Substitutions in a nanobody designed against the sulfur carrier protein ThiS

The target is the sulfur carrier protein ThiS from Campylobacterales: MEVVVNGKKMEFPKGSTIEDILNKLQIRDKVMATAVNLEVVKKENWKNFTPQDGDRIEFLQFVGGG

The starting nanobody, numbered sequentially along its chain, is: QVQLVETGGGLVQPGGSLKLSCAASGSISDINTMGWYRQAPGKQRELVATMFSRGAIYSEDSVKGRFTISRDNAKNTVYLQMNSLKPEDTAVYYCNAQLYTGGLIDYWGQGTQVTVSS

Modelled complex:
Amino acid sequence: MEVVVNGKKMEFPKGSTIEDILNKLQIRDKVMATAVNLEVVKKENWKNFTPQDGDRIEFLQFVGGG
Amino acid sequence: QVQLVETGGGLVQPGGSLKLSCAASGSISDINTMGWYRQAPGKQRELVATMFSRGAIYSEDSVKGRFTISRDNAKNTVYLQMNSLKPEDTAVYYCNAQLYTGGLIDYWGQGTQVTVSS
């Protein structure tokens, strides 16, 4: 499965959820908000939301202490 | 480099309204999100609302229906319209811009104080 994450093409196994993607990128604990194709996916749904091939995914990461 | 300038804070009574503005300048073409965080005394900074570059909007449940984020792309400015303000909304509100250009980069404004008190 190929998706565009914050403007960069990336590949993940078919059936990967948002939570799976965030864990693979090692940012799950840092992400504050996600959007898929202009729609926000709430944190409670990350385990159950499976992006499709070609989806555009955007993450907001909180980097505390600047 | 991105610079963020916040305006619009102040003192209001409970039930009042304020509109915050955050103007971005500099190398703004790669901004992925612009939004608002707030920090009350003795608390951690928390996300309030953010807008993704493609237009999706996230708002925390505690402000949903009361706060509205919007954007003027021609001015590279985001706004936070705050209605039905409560004393618990009292905090310093920070504008944030987050970019992904070879890595994660955050820019922060200096903050603007919002005080809700009778």
């Amino acid at each position: 499965m190929e998706v565009v994450v914050n403007g960069k093409k990336m590949e993940f196994p078919k059936g990967s959820t948002i939570e799976d993607i965030l864990n693979k990128l090692q940012i799950r604990d840092k992400v504050m908000a996600t959007a898929v194709n202009l729609e926000v996916v709430k944190k409670e749904n990350w385990k159950n939301f499976t992006p499709q091939d070609g989806d555009r995914i955007e993450f907001l990461q909180f980097v505390g202490g600047g | 480099q991105v610079q963020l300038v916040e305006t619009g804070g102040g003192l209001v009574q409970p039930g009042g309204s304020l509109k915050l503005s955050c103007a971005a300048s500099g190398s703004i073409s790669d901004i992925n999100t612009m939004g608002w965080y707030r920090q009350a005394p003795g608390k951690q900074r928390e996300l309030v609302a953010t807008m993704f570059s493609r237009g999706a909007i996230y708002s925390e449940d505690s402000v949903k229906g009361r706060f509205t984020i919007s954007r003027d792309n021609a001015k590279n400015t985001v706004y936070l319209q705050m209605n039905s303000l409560k004393p618990e909304d009292t905090a310093v509100y920070y504008c944030n811009a987050q970019l992904y250009t070879g890595g994660l980069i955050d820019y922060w404004g200096q903050g603007t104080q919002v005080t809700v008190s009778s």

All structures and effects described here come from computation and remain predictions that no experiment has checked.

The mutant Y58P/Y100I is predicted to bind more weakly than the starting design. Originally, Y58 in the binder's CDR2 rests against target A33 and V40, while Y100 in CDR3 contacts target N6 and hydrogen-bonds to the backbone of F59. The mutant cannot be placed reliably on the target. Both aromatic rings and their hydroxyls are gone, and either loss could matter.

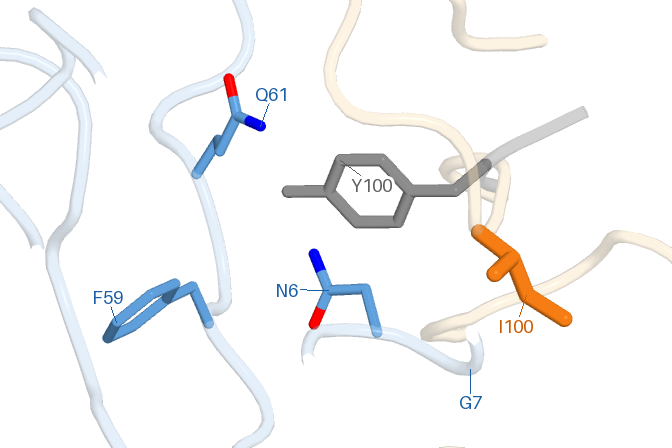
Y100I beside target N6, G7, F59 and Q61, with the old side chain in gray, the new one in orange and target residues in blue. These views use one predicted model apiece and draw its polar contacts as dashes; the discussion ignores those that don't recur across predictions.

N32T/T50W/R54W/A56F is predicted to destabilize the complex. It replaces a CDR1 residue that hydrogen-bonds to the target's F59 backbone, and three CDR2 residues: T50 against target L60, R54 against L38, R56 and E58, and A56 against L38. No dependable binding geometry emerges. Crowding by three new aromatic side chains may outweigh any relief from removing the binder's positive charge near target R56.

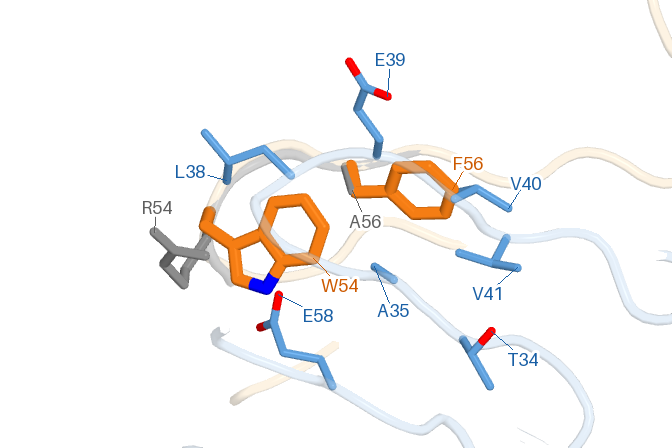
R54W and A56F laid onto the earlier design's pose, with target T34, A35, L38, E39, V40, V41 and E58.

Weaker binding is also predicted for T33S/T50P. Both binder threonines, in CDR1 and CDR2 respectively, lie against target L60, and without them the binding mode is uncertain. Serine lacks threonine's methyl group and proline can distort a strand, so either might loosen the fit around this leucine.

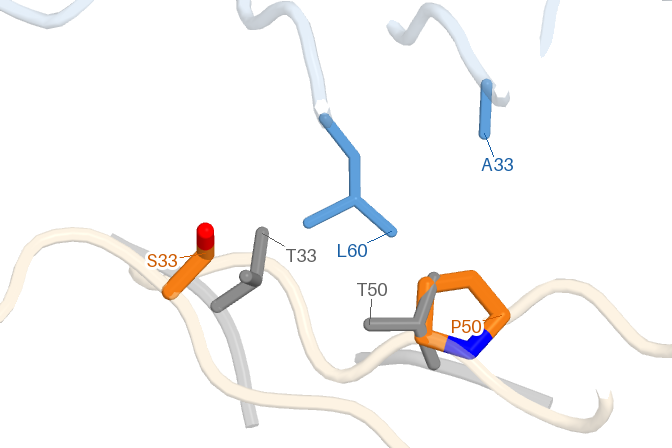
T50P and T33S with target A33 and L60.

The single substitution F52Y is predicted to destabilize the complex. F52 in CDR2 spans the target's strands, touching A33, A35, E58, F59 and L60. Tyrosine adds only a hydroxyl, yet the model no longer settles on a pose, suggesting that the site lacks room or a partner for that polar group.

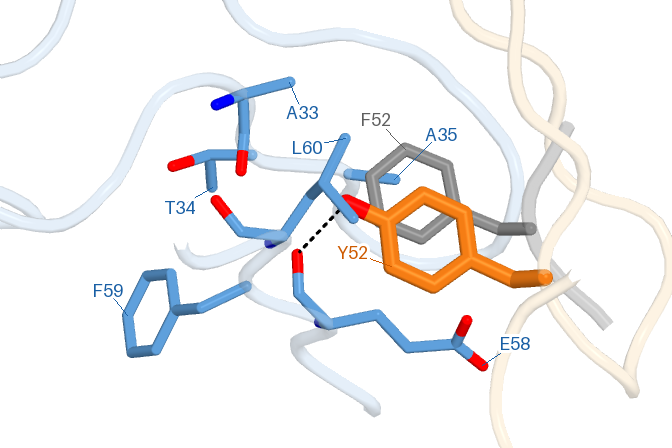
F52Y with target A33, T34, A35, E58, F59 and L60.

I31L/D106S is predicted to bind more tightly and becomes the best design so far. Binder position 31 in CDR1 makes no lasting target contact with either side chain. In CDR3, D106 only grazes target V63, whereas S106 sits against it, and binder S53 gains a backbone hydrogen bond to target E58. A neutral residue may suit the valine better than a carboxylate does, although the two substitutions are not tested separately.

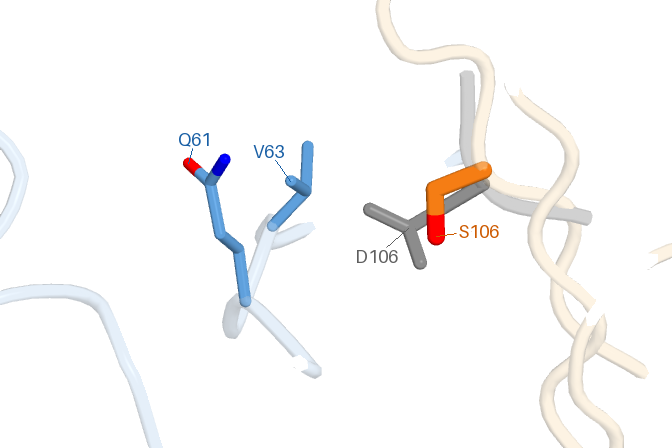
D106S with target Q61 and V63.

Relative to this design, F52I/G55A/I57V/L104F is predicted to bind much more weakly, and its placement is unresolved. In CDR2, G55 has no stable contact and I57 only brushes target V40, but F52 covers A33, T34, A35, E58 and L60. L104 in CDR3 lies on target Q61 and V63. Losing the broad F52 ring is a plausible cause, though the other substitutions may contribute.

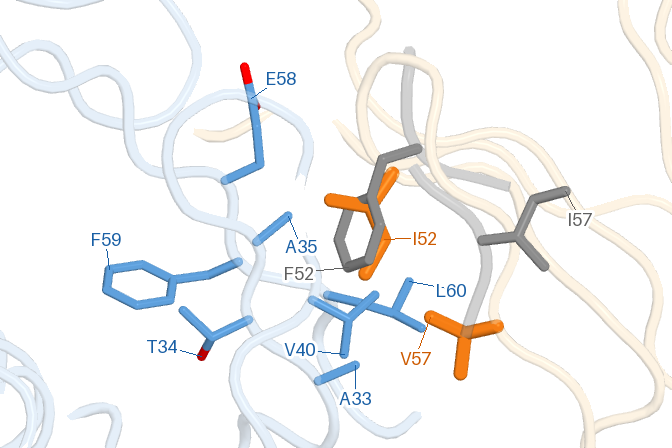
F52I and I57V with target A33, T34, A35, V40, E58, F59 and L60.

Q98F, in CDR3, is predicted to destabilize the complex. The glutamine contacts target L60 and hydrogen-bonds to the backbone of Q61. Phenylalanine instead lies against F59 and Q61 and cannot form that bond, while binder L104 loses its hold on target Q61 and V63. The ring's new contacts apparently fail to make up for these losses.

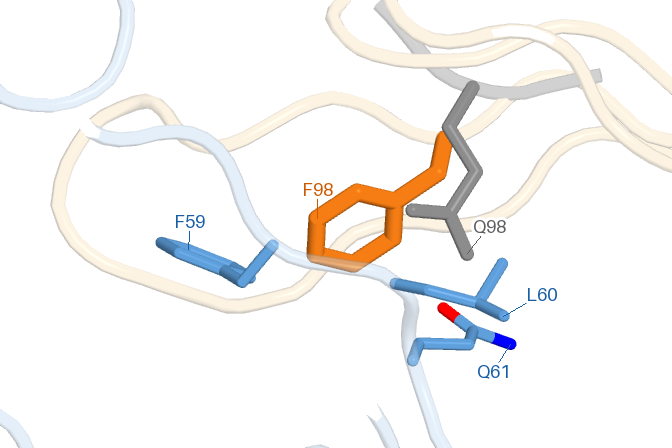
Q98F with target F59, L60 and Q61.

With T50R, the prediction is weaker binding. The compact CDR2 threonine fits against target L60, whereas the arginine mutant has no well-defined pose. A long, charged side chain is probably hard to accommodate beside this hydrophobic residue.

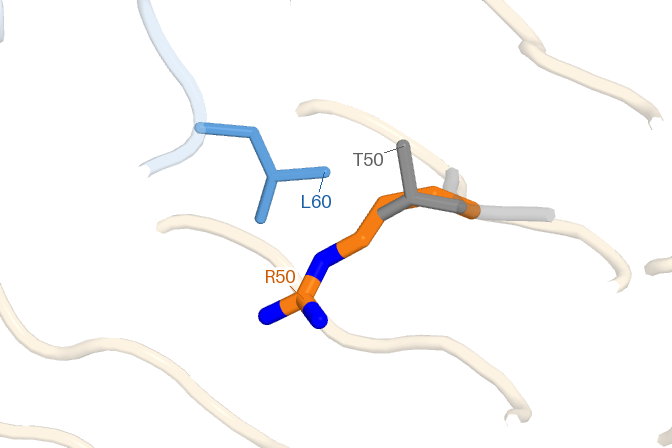
T50R with target L60.

Y58R is likewise predicted to bind more weakly. The CDR2 tyrosine covers target A33 and V40, and replacing it leaves the nanobody's position in doubt. These nonpolar residues offer arginine no complementary charge and likely favor an aromatic surface.

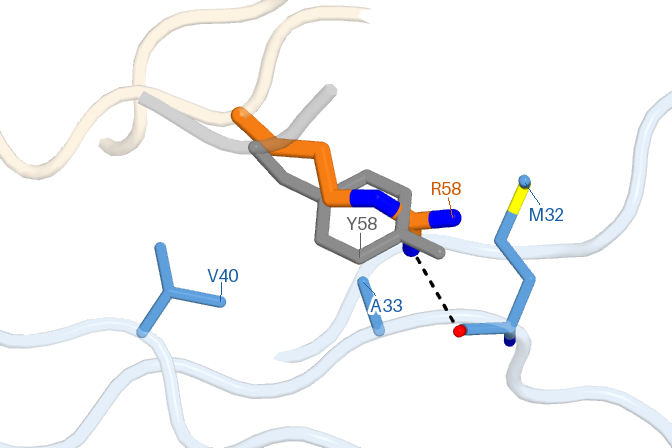
Y58R with target M32, A33 and V40.

The mutant T33S/L99I is predicted to destabilize the complex. Position 99 in CDR3 stays out of steady contact, but S33 scarcely reaches target L60, on which T33 rests. Binder F52 also loses target T34, although binder N32 gains contact with N6 and a hydrogen bond to the F59 backbone. Poorer coverage of L60 is a reasonable, if unproven, explanation.

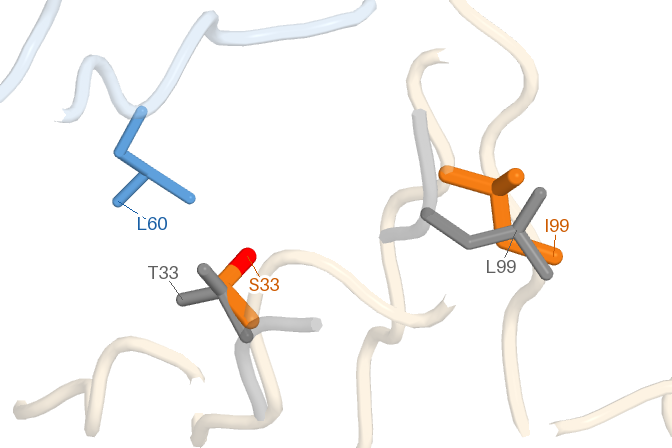
T33S and L99I with target L60.

For T50R/S53T, the model predicts much weaker binding. Besides altering the contact with target L60, this mutant replaces the CDR2 serine that hydrogen-bonds to target E58 through both side chain and backbone. No reliable pose is found. Because T50R alone is less damaging, S53T seems to add a penalty, perhaps because its extra methyl disturbs those bonds.

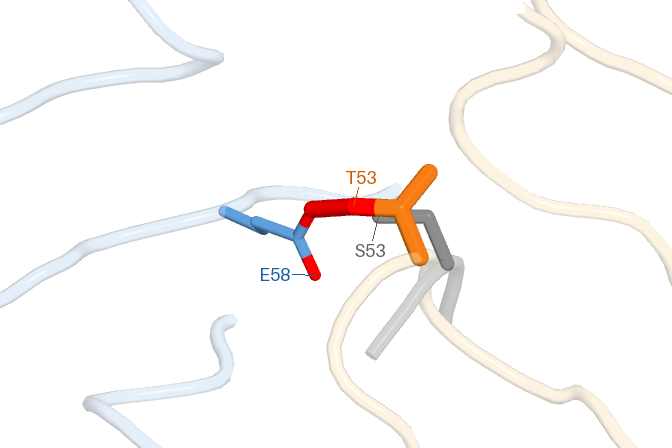
S53T with target E58.

L99S/S106W, both in CDR3, is predicted to stabilize the complex and is carried forward as the best design so far. S99, like the leucine, has no persistent target contact, and W106 takes over the contact with target V63. Binder Y100 now lies against target E58 and hydrogen-bonds to it, while binder R54 loses E58 and L104 loses V63. The benefit could come from this rearrangement as much as from the larger tryptophan surface.

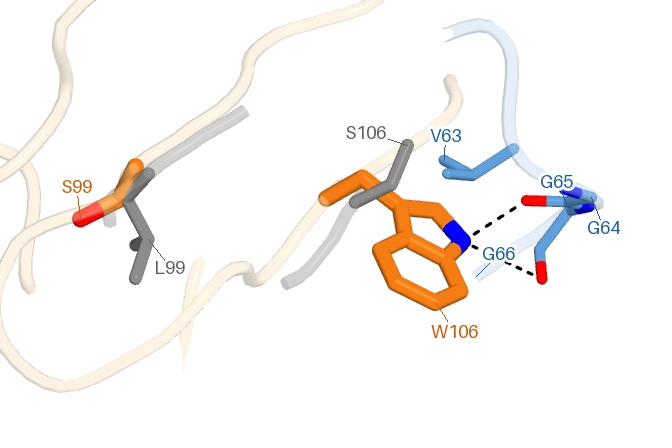
S106W and L99S with target V63, G64, G65 and G66.

L104P is predicted to destabilize the complex severely. The CDR3 leucine rests on target Q61, but proline makes no steady contact. Binder Y100 gives up its interactions with target E58 and bonds to the Q61 backbone instead, and binder T33 moves against L60. Proline's constrained backbone probably reshapes the loop, spreading the effect beyond one side chain.

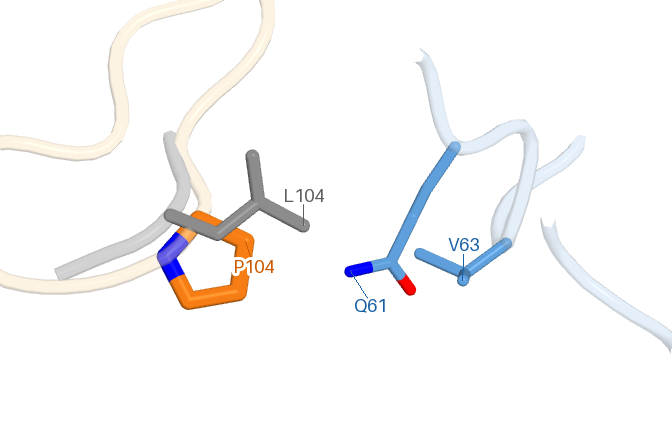
L104P with target Q61 and V63.

Tighter binding is predicted for T33I, which becomes the best design so far. In the preceding best design, this CDR1 threonine only skims target E58 and L60, whereas isoleucine packs against L60. In the binder's framework, Y37 gains contact with target M32 and W108 loses F62. A larger nonpolar side chain appears to suit L60, consistent with the weaker binding predicted for both mutants containing S33.

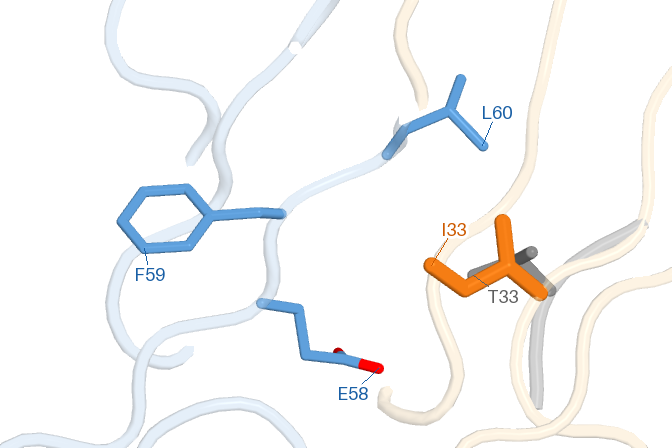
T33I with target E58, F59 and L60.

The CDR3 mutant N96F/L104I is predicted to bind far more weakly. N96 and L104 have only marginal contacts, with target V63 and with Q61 and V63 respectively, whereas F96 reaches L60 and I104 lies on Q61. Binder R45, F52 and Q98 also gain interactions. However, binder Y37 loses target M32, R54 loses L38, and W108 loses its hydrogen bond to the V63 backbone. These mixed changes do not readily explain so large a decline.

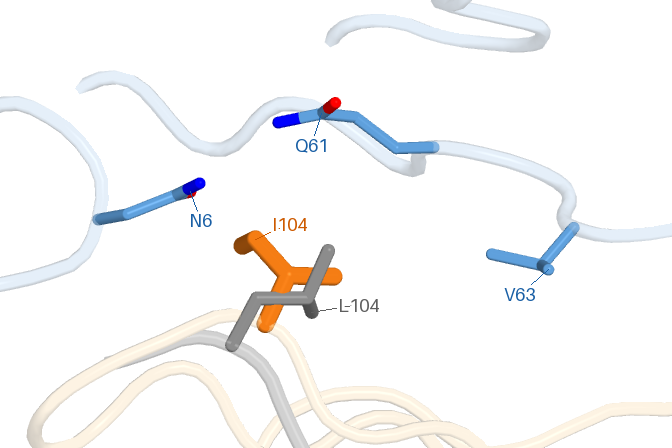
L104I with target N6, Q61 and V63.

A large destabilization is predicted for F52S/Y58I. It removes both CDR2 rings, which together cover target A33, T34, A35, V40, E58 and L60, and no trustworthy pose remains. The smaller side chains probably leave much of this surface uncovered.

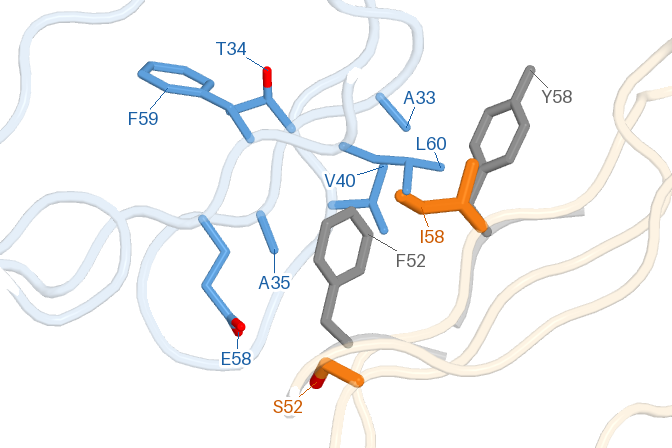
F52S and Y58I laid onto the earlier design's pose, with target A33, T34, A35, V40, E58, F59 and L60.

L31F/N32S/S99I/W106A is predicted to bind more weakly. In CDR1, F31 newly reaches target G7, while S32 lacks even the slight contact of N32 with E58. In CDR3, position 99 remains uninvolved and A106 still touches target V63. Binder W108 shifts its packing from V63 to G65. Less coverage of V63 may contribute, but no single substitution can be held responsible.

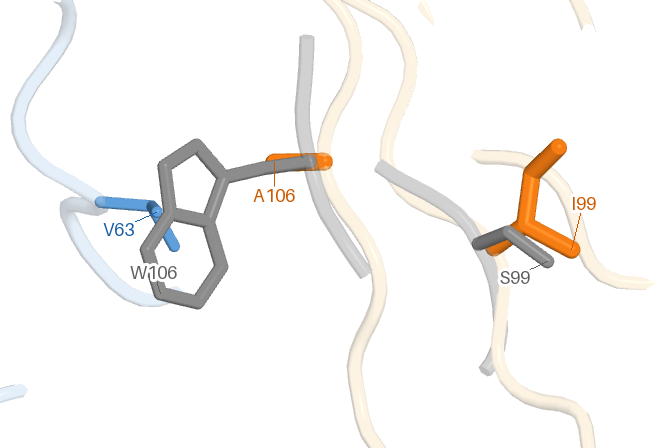
W106A and S99I with target V63.

L31I/T101S/I105R/W106S is predicted to stabilize the complex and replaces the best design so far. Binder positions 31 in CDR1 and 101 and 105 in CDR3 make no sustained target contact before or after, and S106 keeps the contact with target V63, so tryptophan is evidently dispensable there. Binder F52 gains target V40, L104 gains V63, and W108 moves its packing from V63 to F62, while Y37 loses M32. The benefit may be indirect, arising from how the loops sit.

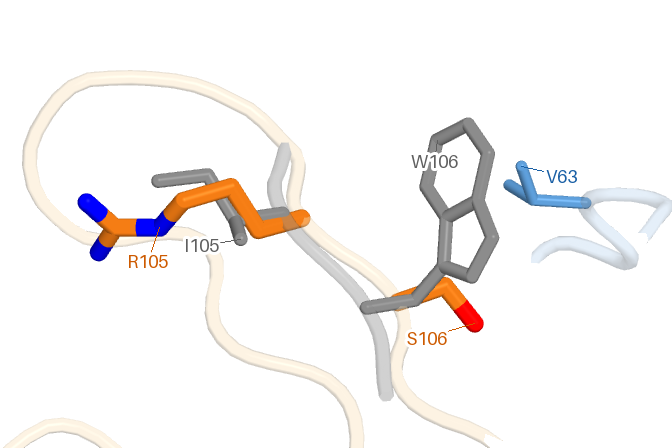
W106S and I105R with target V63.

F52Y/L104N is predicted to bind much more weakly, with no credible pose. It adds a hydroxyl to the CDR2 ring that covers target A33, T34, A35, V40, E58 and L60, and puts a polar amide in place of the CDR3 leucine on Q61 and V63. F52Y is already unfavorable alone in the starting design, and losing the leucine's nonpolar contacts may compound that.

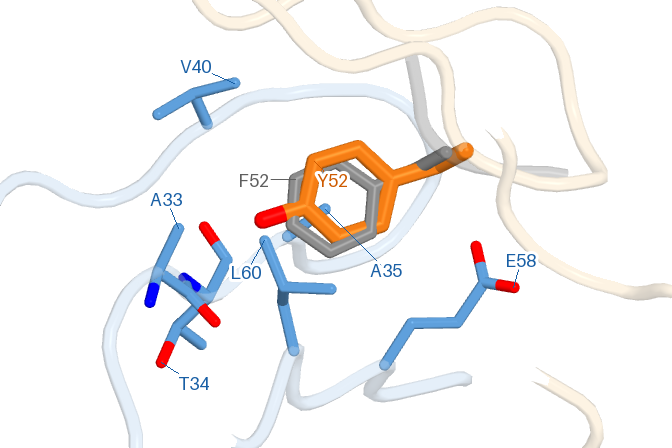
F52Y with target A33, T34, A35, V40, E58 and L60.

The best design overall carries T33I/L99S/T101S/I105R/D106S relative to the start, with position 31 back to isoleucine. It has a confidently modelled interface and is predicted to bind far more tightly than the starting nanobody. Its sequence is: QVQLVETGGGLVQPGGSLKLSCAASGSISDINIMGWYRQAPGKQRELVATMFSRGAIYSEDSVKGRFTISRDNAKNTVYLQMNSLKPEDTAVYYCNAQSYSGGLRSYWGQGTQVTVSS

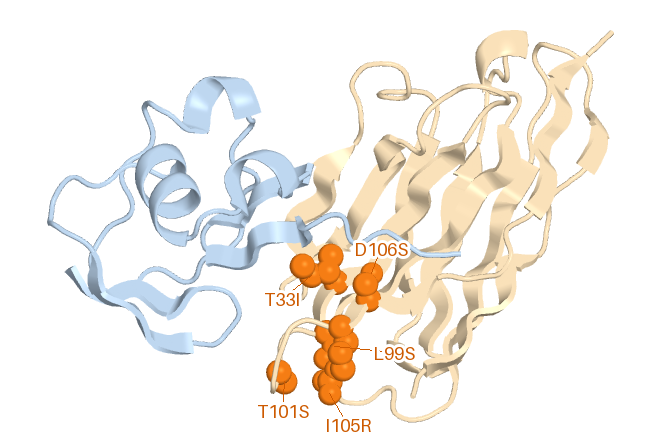
The whole final complex, with the target in pale blue, the binder in pale orange and side chains that differ from the start as orange spheres.

The predictions favor a binder that covers the target's strands around A33 and L60 with closely fitting, largely nonpolar side chains. Binder position 52 is best served by phenylalanine and position 58 by tyrosine. Target L60 is surrounded by binder I33, L47, T50, F52 and Q98, with isoleucine preferred over threonine at 33 and compact threonine preferred over arginine at 50.

The favored polar contacts are hydrogen bonds from binder S53 and Y100 to target E58, from Q98 to the Q61 backbone, and from W108 to the V63 backbone. Along the target's C-terminal stretch, the predictions favor leucine at binder 104 against Q61 and V63, a neutral residue such as serine at 106 against V63, and framework Y37 and W108 against F62. Binder R54 and K64 remain near the like-charged target R56 and K42, and no mutant isolates the effect of either pairing.

The changes to avoid, according to the predictions, are adding a hydroxyl to or shrinking binder F52, placing arginine at 50 or 58, trading the hydrogen-bonding Q98 for phenylalanine, and introducing proline at interface positions, most clearly 104.